Biochemist: What does the starting design look like, and how does it sit?

Structural biologist: It is an antibody Fv against an excisionase-family DNA-binding domain protein from Bacillota. All structures here are computed, so read every effect on binding as a prediction rather than a measurement.

Biochemist: I have the two sequences.

Target: MEDLRIKANVPLWRKYSLSIQEAAEYYGIGEKRIRQIISENRSADFVLEVGTHTRIKRELFERYLDNSSVV

Starting design: VH: EVQLVESGAEVKKPGSSVKVSCMASGGTLSNYIISWVRQAPGQGLEWMGGIYPSDGYTNYAQKFQGRVTITADASTSTVYMELSSLRSEDTAVYYCARARFYYYSYLKGNYFDVWGQGTTVTVSS VL: QSALTQPASLSGSPGQSITISCSGSSSSIFKRRYASWYQQHPGKAPKLIIYDDSKRASGVSDRLSGSKSGTTASLTISGLQAEDEADYYCSSLLYFPKSVFGGGTKLTVL

Structure prediction before any mutation:
Amino acid sequence: MEDLRIKANVPLWRKYSLSIQEAAEYYGIGEKRIRQIISENRSADFVLEVGTHTRIKRELFERYLDNSSVV
Amino acid sequence: EVQLVESGAEVKKPGSSVKVSCMASGGTLSNYIISWVRQAPGQGLEWMGGIYPSDGYTNYAQKFQGRVTITADASTSTVYMELSSLRSEDTAVYYCARARFYYYSYLKGNYFDVWGQGTTVTVSS
Amino acid sequence: QSALTQPASLSGSPGQSITISCSGSSSSIFKRRYASWYQQHPGKAPKLIIYDDSKRASGVSDRLSGSKSGTTASLTISGLQAEDEADYYCSSLLYFPKSVFGGGTKLTVL
């Protein structure tokens, strides 16, 4: 009961891609700031467009953040 | 009471590899993150990488990506760290550390509640 | 260029109180993450002293306290004693399971 109630989701560290809200929680970066990063990097490999929704490819965004001095 | 016991000191030549073990005594490594943290002489603590043994997930600091491999053996409650292509600047004390976290709020963070005694690795020609 | 910044050294006299700061960089890691603190005596492994911003680890004196405000975590040691002379590190989660340490603070008790 508790397991079904709390989270039936795949843990975020196992997901291929994250929604903007999931990415904000996972990386500790505000949603507004993530959308800004996407707008500044529209063609970047970590940006995934699914219909009208934008998602973040988890491992690729980790690399982006690891190579960044400031976010 | 859990203790982390690391393998003994190593002296290595440049270009070789080292594999350090970290065995839990008096408890299990399941449901904890096991990290490797090194400290060069006179320097601070540097996180190298970690493993979540329950599902085998690993992540490594960019500096060590491609040179470090962390593995776990649940049957012996042991985690291993292998660092390849050793250089003189890899001379350091290597600690394993167990991180506790709350599974359903893991993004709030974790903390290293148990540390190994440290393994000195000396890389010299 | 650490994500967590600590003063390199601090000193205090026996009986005084001292506070060690740990500041997060932009995007303020401490806004979303707990801080933890570690004490390391020369030649010894680090030891957890504070977790979840302000909770003391088992066996740690109530002279040691942790707090966090905004982008800064703080460790306060009251009634300084010679045994408090050590290196102190703050730490936090960047993203699971990756952690970062501050550069460390050498505390001297004069």

Structural biologist: Numbering runs sequentially along each chain. Binder residues carry VH or VL; the rest are the target's. CDR-H2 and CDR-H3 gather around Trp13, with VH Asp55 forming a salt bridge to Arg14. CDR-L3 lies against Tyr26, Tyr27, Glu62 and Asp66, while CDR-L1 meets the stretch from Glu25 to Gly28 and the backbone of Val71.

Biochemist: The first trial is VL Tyr95 to Asn, in CDR-L3. The tyrosine packs against Tyr26, Tyr27 and Glu62 and hydrogen-bonds to Asp66. Can that be regarded as beneficial?

Structural biologist: No, it is predicted to be severely detrimental. No reliable pose emerges, so new contacts cannot be read. Asparagine can hydrogen-bond, but probably lacks the reach and surface to span those helical residues.

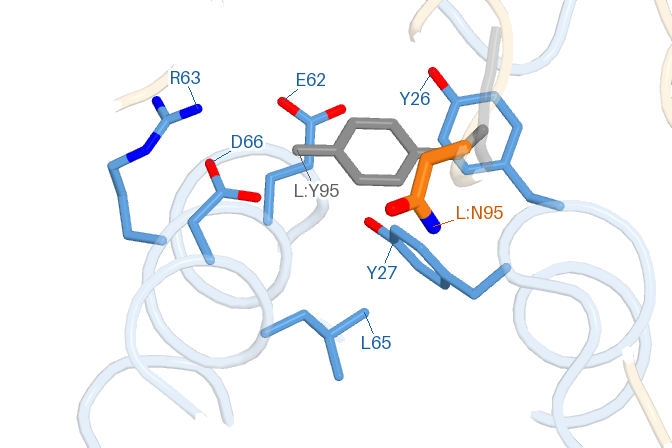
VL Tyr95 to Asn, overlaid on the earlier pose near Tyr26, Tyr27, Glu62 and Asp66, with the old side chain gray, the new one orange and target residues blue. These views use one predicted model apiece and draw its polar contacts as dashes; only those that persist from model to model count as bonds in the text.

Biochemist: VL Tyr95 to Thr also replaces the ring and its bond to Asp66. How does that compare with the incumbent, our best design so far?

Structural biologist: It is predicted to bind worse, and its placement is uncertain. Threonine has a hydroxyl, but on a short, branched side chain that presumably cannot stand in for tyrosine's.

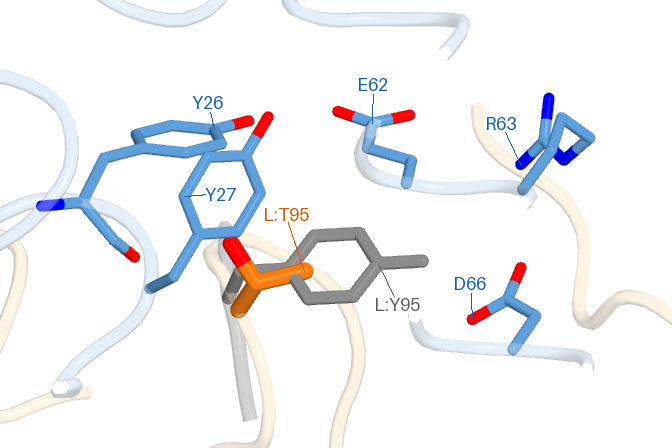
VL Tyr95 to Thr, overlaid on the earlier pose near Tyr26, Tyr27, Glu62 and Asp66.

Biochemist: Would VL Tyr95 to Met, against the same two target tyrosines, be expected to raise or lower binding?

Structural biologist: Lower it, most likely. Again there is no dependable pose. Methionine is long and hydrophobic, but has neither a flat ring nor a donor for Asp66, so greasy bulk alone seems insufficient.

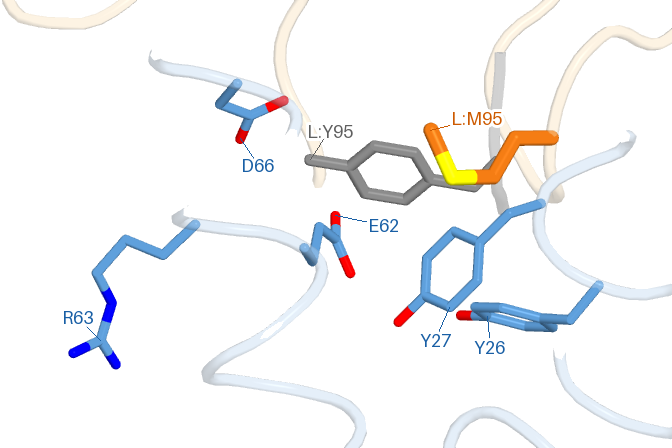
VL Tyr95 to Met, with Tyr26, Tyr27, Glu62 and Asp66.

Biochemist: Next door, VL Phe96 packs against Trp13 and Tyr26, and its backbone hydrogen-bonds to Tyr26. After VL Phe96 to Val, is binding more or less avid?

Structural biologist: Less avid, the predictions suggest. The complex cannot be placed with confidence, but valine is plausibly too small to bridge two aromatic side chains.

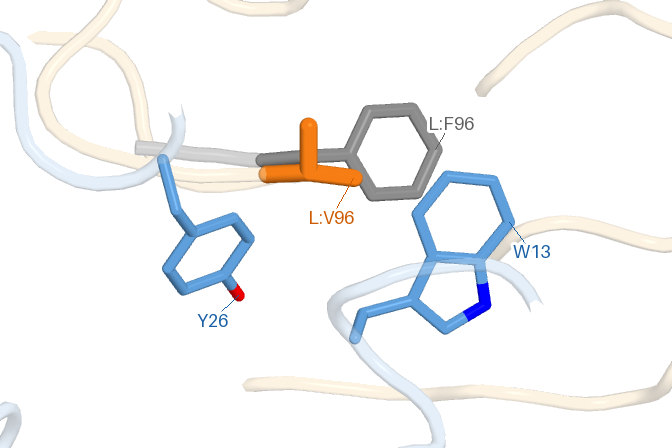
VL Phe96 to Val, with Trp13 and Tyr26.

Biochemist: Is VL Tyr95 to Gln helpful at the position that touches Tyr26, Tyr27, Glu62 and Asp66?

Structural biologist: No, it is predicted to be very harmful, and it yields no trustworthy pose. With amides, threonine and methionine all falling short, I infer that this site favors a broad ring and a polar tip together.

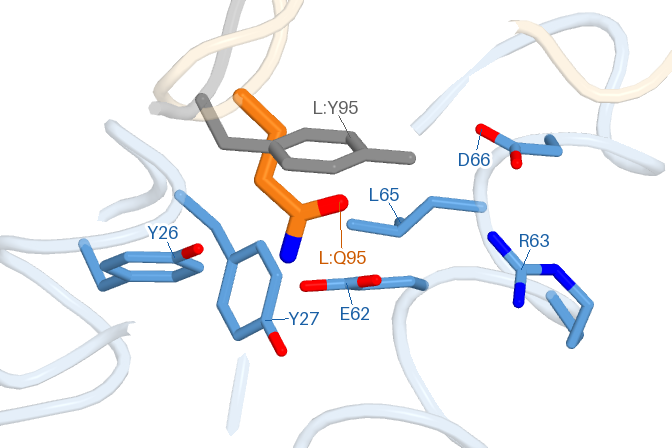
VL Tyr95 to Gln, overlaid on the earlier pose near Tyr26, Tyr27, Glu62 and Asp66.

Biochemist: In CDR-H2, VH Tyr57 rests on Trp13 and hydrogen-bonds to Arg58. How does VH Tyr57 to Pro compare with the incumbent?

Structural biologist: Its predicted binding is weaker, with the pose unresolved. Proline removes the aromatic ring and hydroxyl while restricting the backbone, and any of those could be responsible.

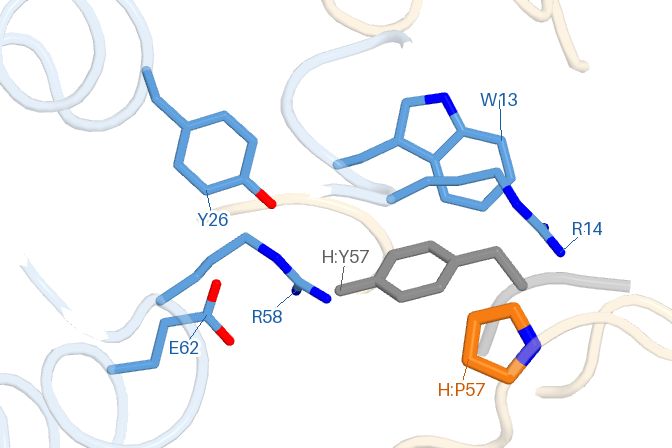
VH Tyr57 to Pro, with Trp13, Arg14 and Arg58.

Biochemist: VH Tyr104, in CDR-H3, packs against Ile6. Should VH Tyr104 to Glu raise or lower binding?

Structural biologist: Raise it, according to the prediction, and this becomes the incumbent. The glutamate makes no lasting contact with the target, so the contacts do not explain the gain. The packing on Ile6 appears dispensable.

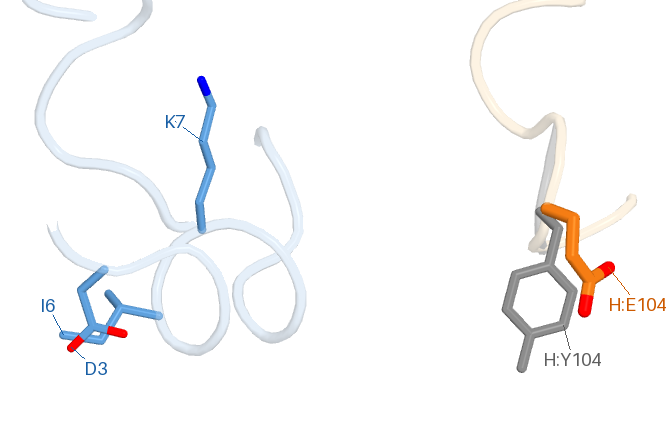
VH Tyr104 to Glu, with Asp3, Ile6 and Lys7.

Biochemist: VH Gly56, in CDR-H2, only grazes Arg14. Is binding more or less avid after VH Gly56 to Pro?

Structural biologist: More avid in the model, so the proline is carried forward with VH Glu104. It has no persistent contact itself, but VH Asp55 and VH Phe101 now pack on Trp13. Hydrogen bonds disappear between the VH Asp55 backbone and Arg14, VH Tyr57 and Arg58, and VH Asn59 and Glu62. Proline may stiffen the loop in a shape that suits Trp13, outweighing those losses.

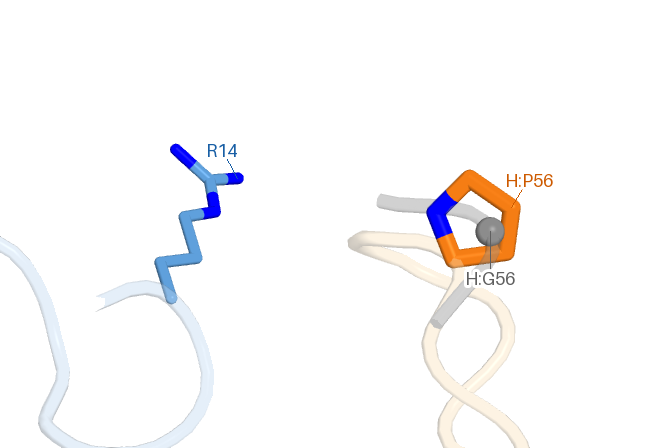
VH Gly56 to Pro, with Arg14.

Biochemist: VH Asp55 now packs on Trp13, hydrogen-bonds to it and pairs with Arg14. Is VH Asp55 to Glu beneficial?

Structural biologist: No, the computed effect is strongly detrimental. Glutamate keeps the packing and salt bridge but loses the hydrogen bond to Trp13. Its extra methylene probably misplaces the carboxylate, so matching the charge is not enough.

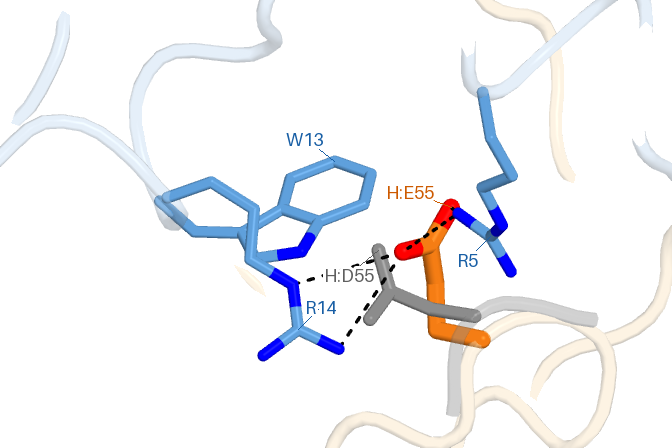
VH Asp55 to Glu, with Trp13 and Arg14.

Biochemist: VH Asn59, also in CDR-H2, is left just brushing Glu62. Following VH Asn59 to Tyr, how does the design compare?

Structural biologist: It is expected to bind far worse than the incumbent. The tyrosine gains a hydrogen bond to Asp66, and VH Tyr103 replaces VH Phe101 on Trp13. However, VL Arg32 leaves Ala24, and VL Arg33 loses its bond to the Glu25 backbone. The larger ring may disturb the overall fit more than its new bond repays.

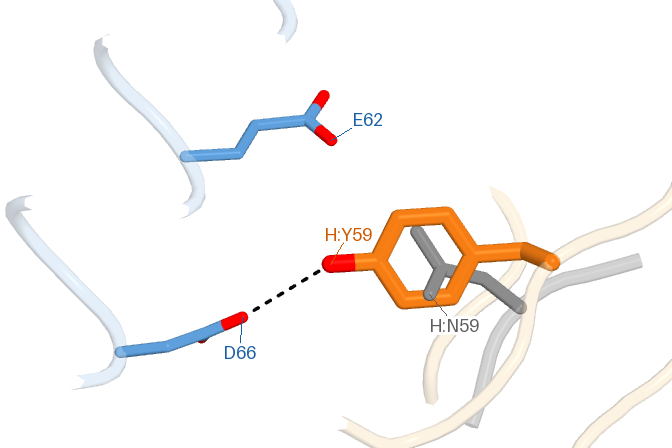
VH Asn59 to Tyr, with Glu62 and Asp66.

Biochemist: In CDR-H3, VH Tyr106 packs on Trp13 and hydrogen-bonds to the Leu12 backbone. Which way would VH Tyr106 to Pro move binding?

Structural biologist: Sharply down, by prediction. Proline still touches Trp13, but the bond to Leu12 goes, as does the packing of VH Asp55 and VH Phe101 on Trp13. VH Tyr57 regains its bond to Arg58. The enclosure around the tryptophan seems to loosen.

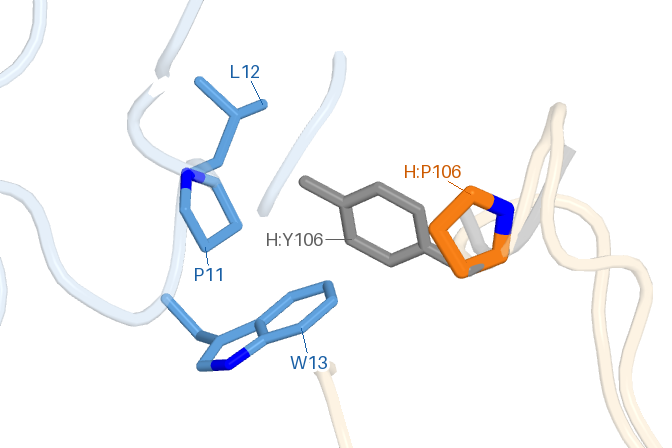
VH Tyr106 to Pro, with Pro11, Leu12 and Trp13.

Biochemist: VL Lys98, in CDR-L3, forms a salt bridge with Asp66. Does VL Lys98 to Leu make binding more or less avid?

Structural biologist: Much less avid, the modeling indicates. Leucine finds no stable partner, and VH Tyr103 takes over from VH Phe101 on Trp13. The likely cost is leaving Asp66 without its positive counterpart.

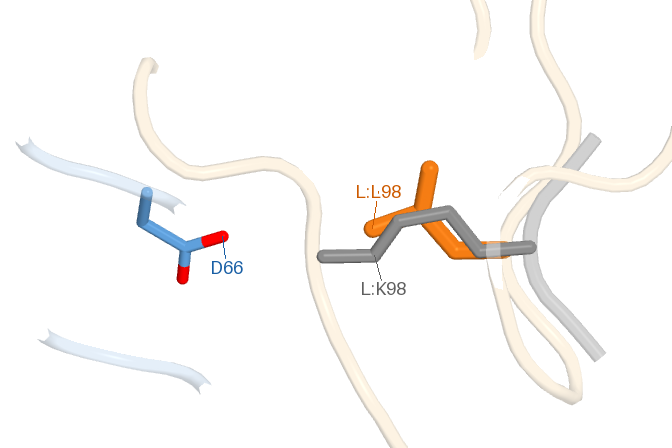
VL Lys98 to Leu, with Asp66.

Biochemist: VL Arg32, in CDR-L1, lies against Ala24 and Gly28. Can VL Arg32 to Lys be counted as beneficial?

Structural biologist: No, it is predicted to be inconsequential, and the incumbent stays. Lysine makes the same contacts, suggesting that arginine's guanidinium group contributes nothing special.

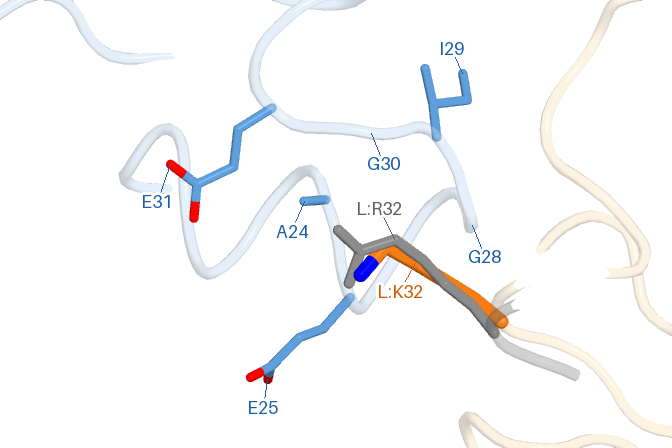
VL Arg32 to Lys, with Ala24, Glu25 and Gly28.

Biochemist: VL Leu94, in CDR-L3, makes only glancing contact with Tyr26 and Tyr27. How does VL Leu94 to Phe compare with the incumbent?

Structural biologist: It is predicted to bind better and takes over as incumbent. The ring packs against Leu65. VH Tyr103 joins in on Trp13, VH Tyr106 reaches Tyr26, and VH Tyr57 bonds to Arg58 again. In exchange, VL Arg32 leaves Ala24, VL Tyr95 leaves Tyr26, and VL Arg33 loses the Glu25 backbone. Phenylalanine probably helps by reaching hydrophobic surface that leucine misses, though the rearrangement may contribute.

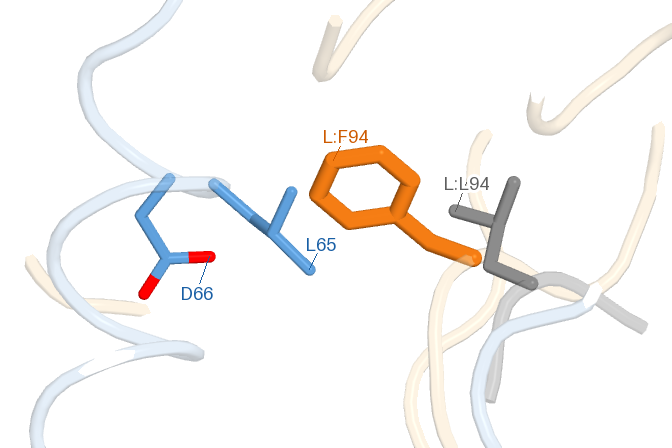
VL Leu94 to Phe, with Leu65 and Asp66.

Biochemist: With that ring on Leu65, would VL Phe94 to Val raise or lower binding?

Structural biologist: Lower it, the predictions say. Valine merely skims Tyr26 and Tyr27, and the pose shifts. VL Arg32 picks up Ala24 and a salt bridge to Glu25, and VL Arg33 regains the Glu25 backbone. But VL Ile29 leaves the target's Ile29, and VL Tyr95 loses its bond to Arg63 and its packing on Asp66. As with leucine, the smaller side chain seems unable to reach Leu65.

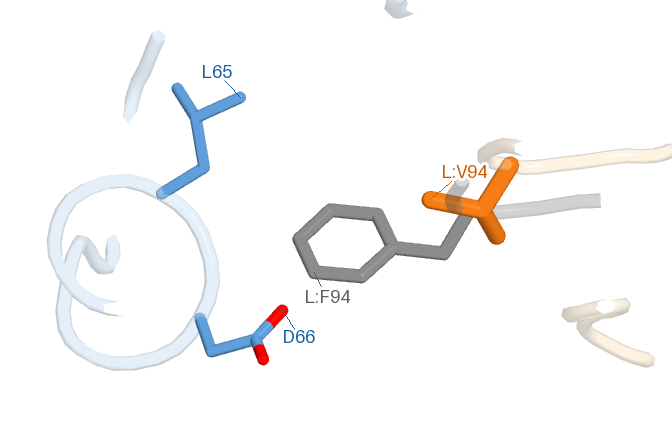
VL Phe94 to Val, with Leu65 and Asp66.

Biochemist: In the incumbent, VL Arg32 packs only on Gly28. After VL Arg32 to Gly, is binding more or less avid?

Structural biologist: Apparently neither; predicted binding looks about unchanged, so arginine stays. Glycine holds no contact, and VL Ile29 parts from the target's Ile29, while VL Ser26 meets Val70. Since lysine is tolerated too, this side chain probably contributes little.

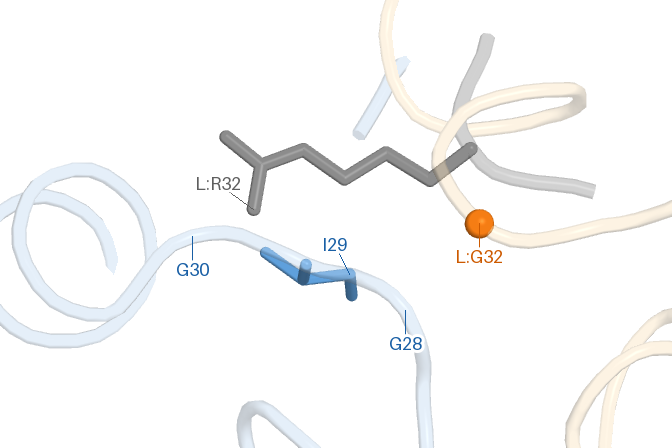
VL Arg32 to Gly, with the target's Gly28, Ile29 and Gly30.

Biochemist: VH Leu107, in CDR-H3, now sits only lightly against Glu25 and Gly28. Is VH Leu107 to Ser beneficial?

Structural biologist: No, it makes little difference to computed binding and is not kept. Serine has no regular contact, and VL Tyr95 loses its bond to Arg63. Both that bond and the leucine's light touch appear expendable.

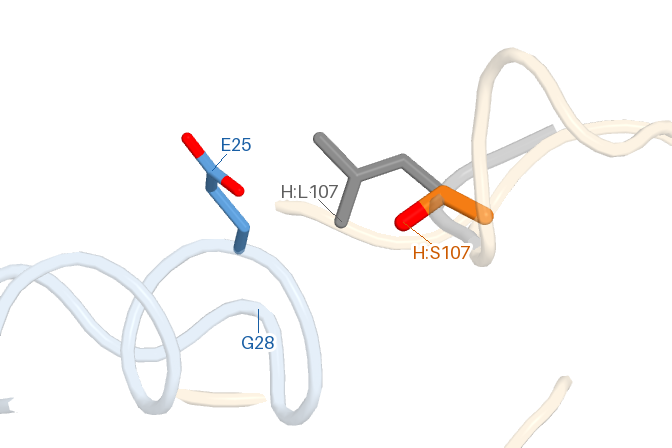
VH Leu107 to Ser, with Glu25 and Gly28.

Biochemist: Which design comes out best overall?

Structural biologist: The one combining VH Tyr104 to Glu, VH Gly56 to Pro and VL Leu94 to Phe. It is predicted to bind far better than the start, although its modeled interface is only moderately certain.

Final design: VH: EVQLVESGAEVKKPGSSVKVSCMASGGTLSNYIISWVRQAPGQGLEWMGGIYPSDPYTNYAQKFQGRVTITADASTSTVYMELSSLRSEDTAVYYCARARFYYESYLKGNYFDVWGQGTTVTVSS VL: QSALTQPASLSGSPGQSITISCSGSSSSIFKRRYASWYQQHPGKAPKLIIYDDSKRASGVSDRLSGSKSGTTASLTISGLQAEDEADYYCSSLFYFPKSVFGGGTKLTVL

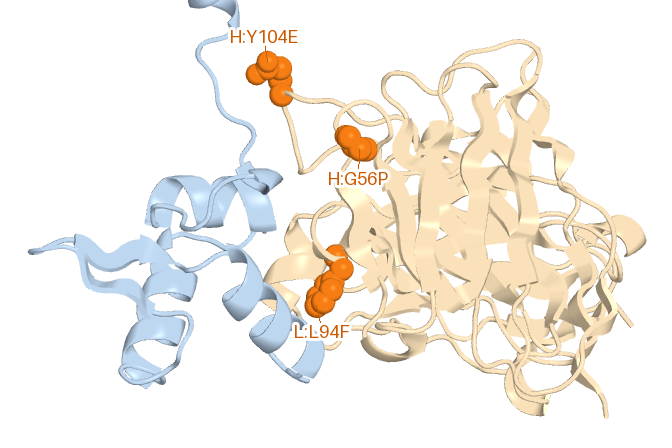
The whole final complex, with the target pale blue, the binder pale orange and side chains that differ from the start as orange spheres.

Biochemist: So what does this target want from a binder?

Structural biologist: The predictions favor aromatic rings around Trp13. VH Tyr57, VH Tyr106 and VL Phe96 each fare better than the replacement tried, while VH Tyr52, VH Phe101 and VH Tyr103 add packing that no trial tests directly. Along the helices, they favor tyrosine at VL 95, against Tyr27, Glu62 and Asp66, and phenylalanine at VL 94 to reach Leu65. Two charged pairings also appear to carry the interface: the short VH Asp55 with Arg14, and VL Lys98 with Asp66.

Proline is favored at VH 56 and glutamate at VH 104, though neither holds the target directly, and VL 32 and VH 107 look tolerant. The predictions argue against shrinking the central aromatics, putting proline at VH 57 or VH 106, lengthening VH Asp55, removing the charge at VL 98, or placing a bulky tyrosine at VH 59, even for an extra hydrogen bond.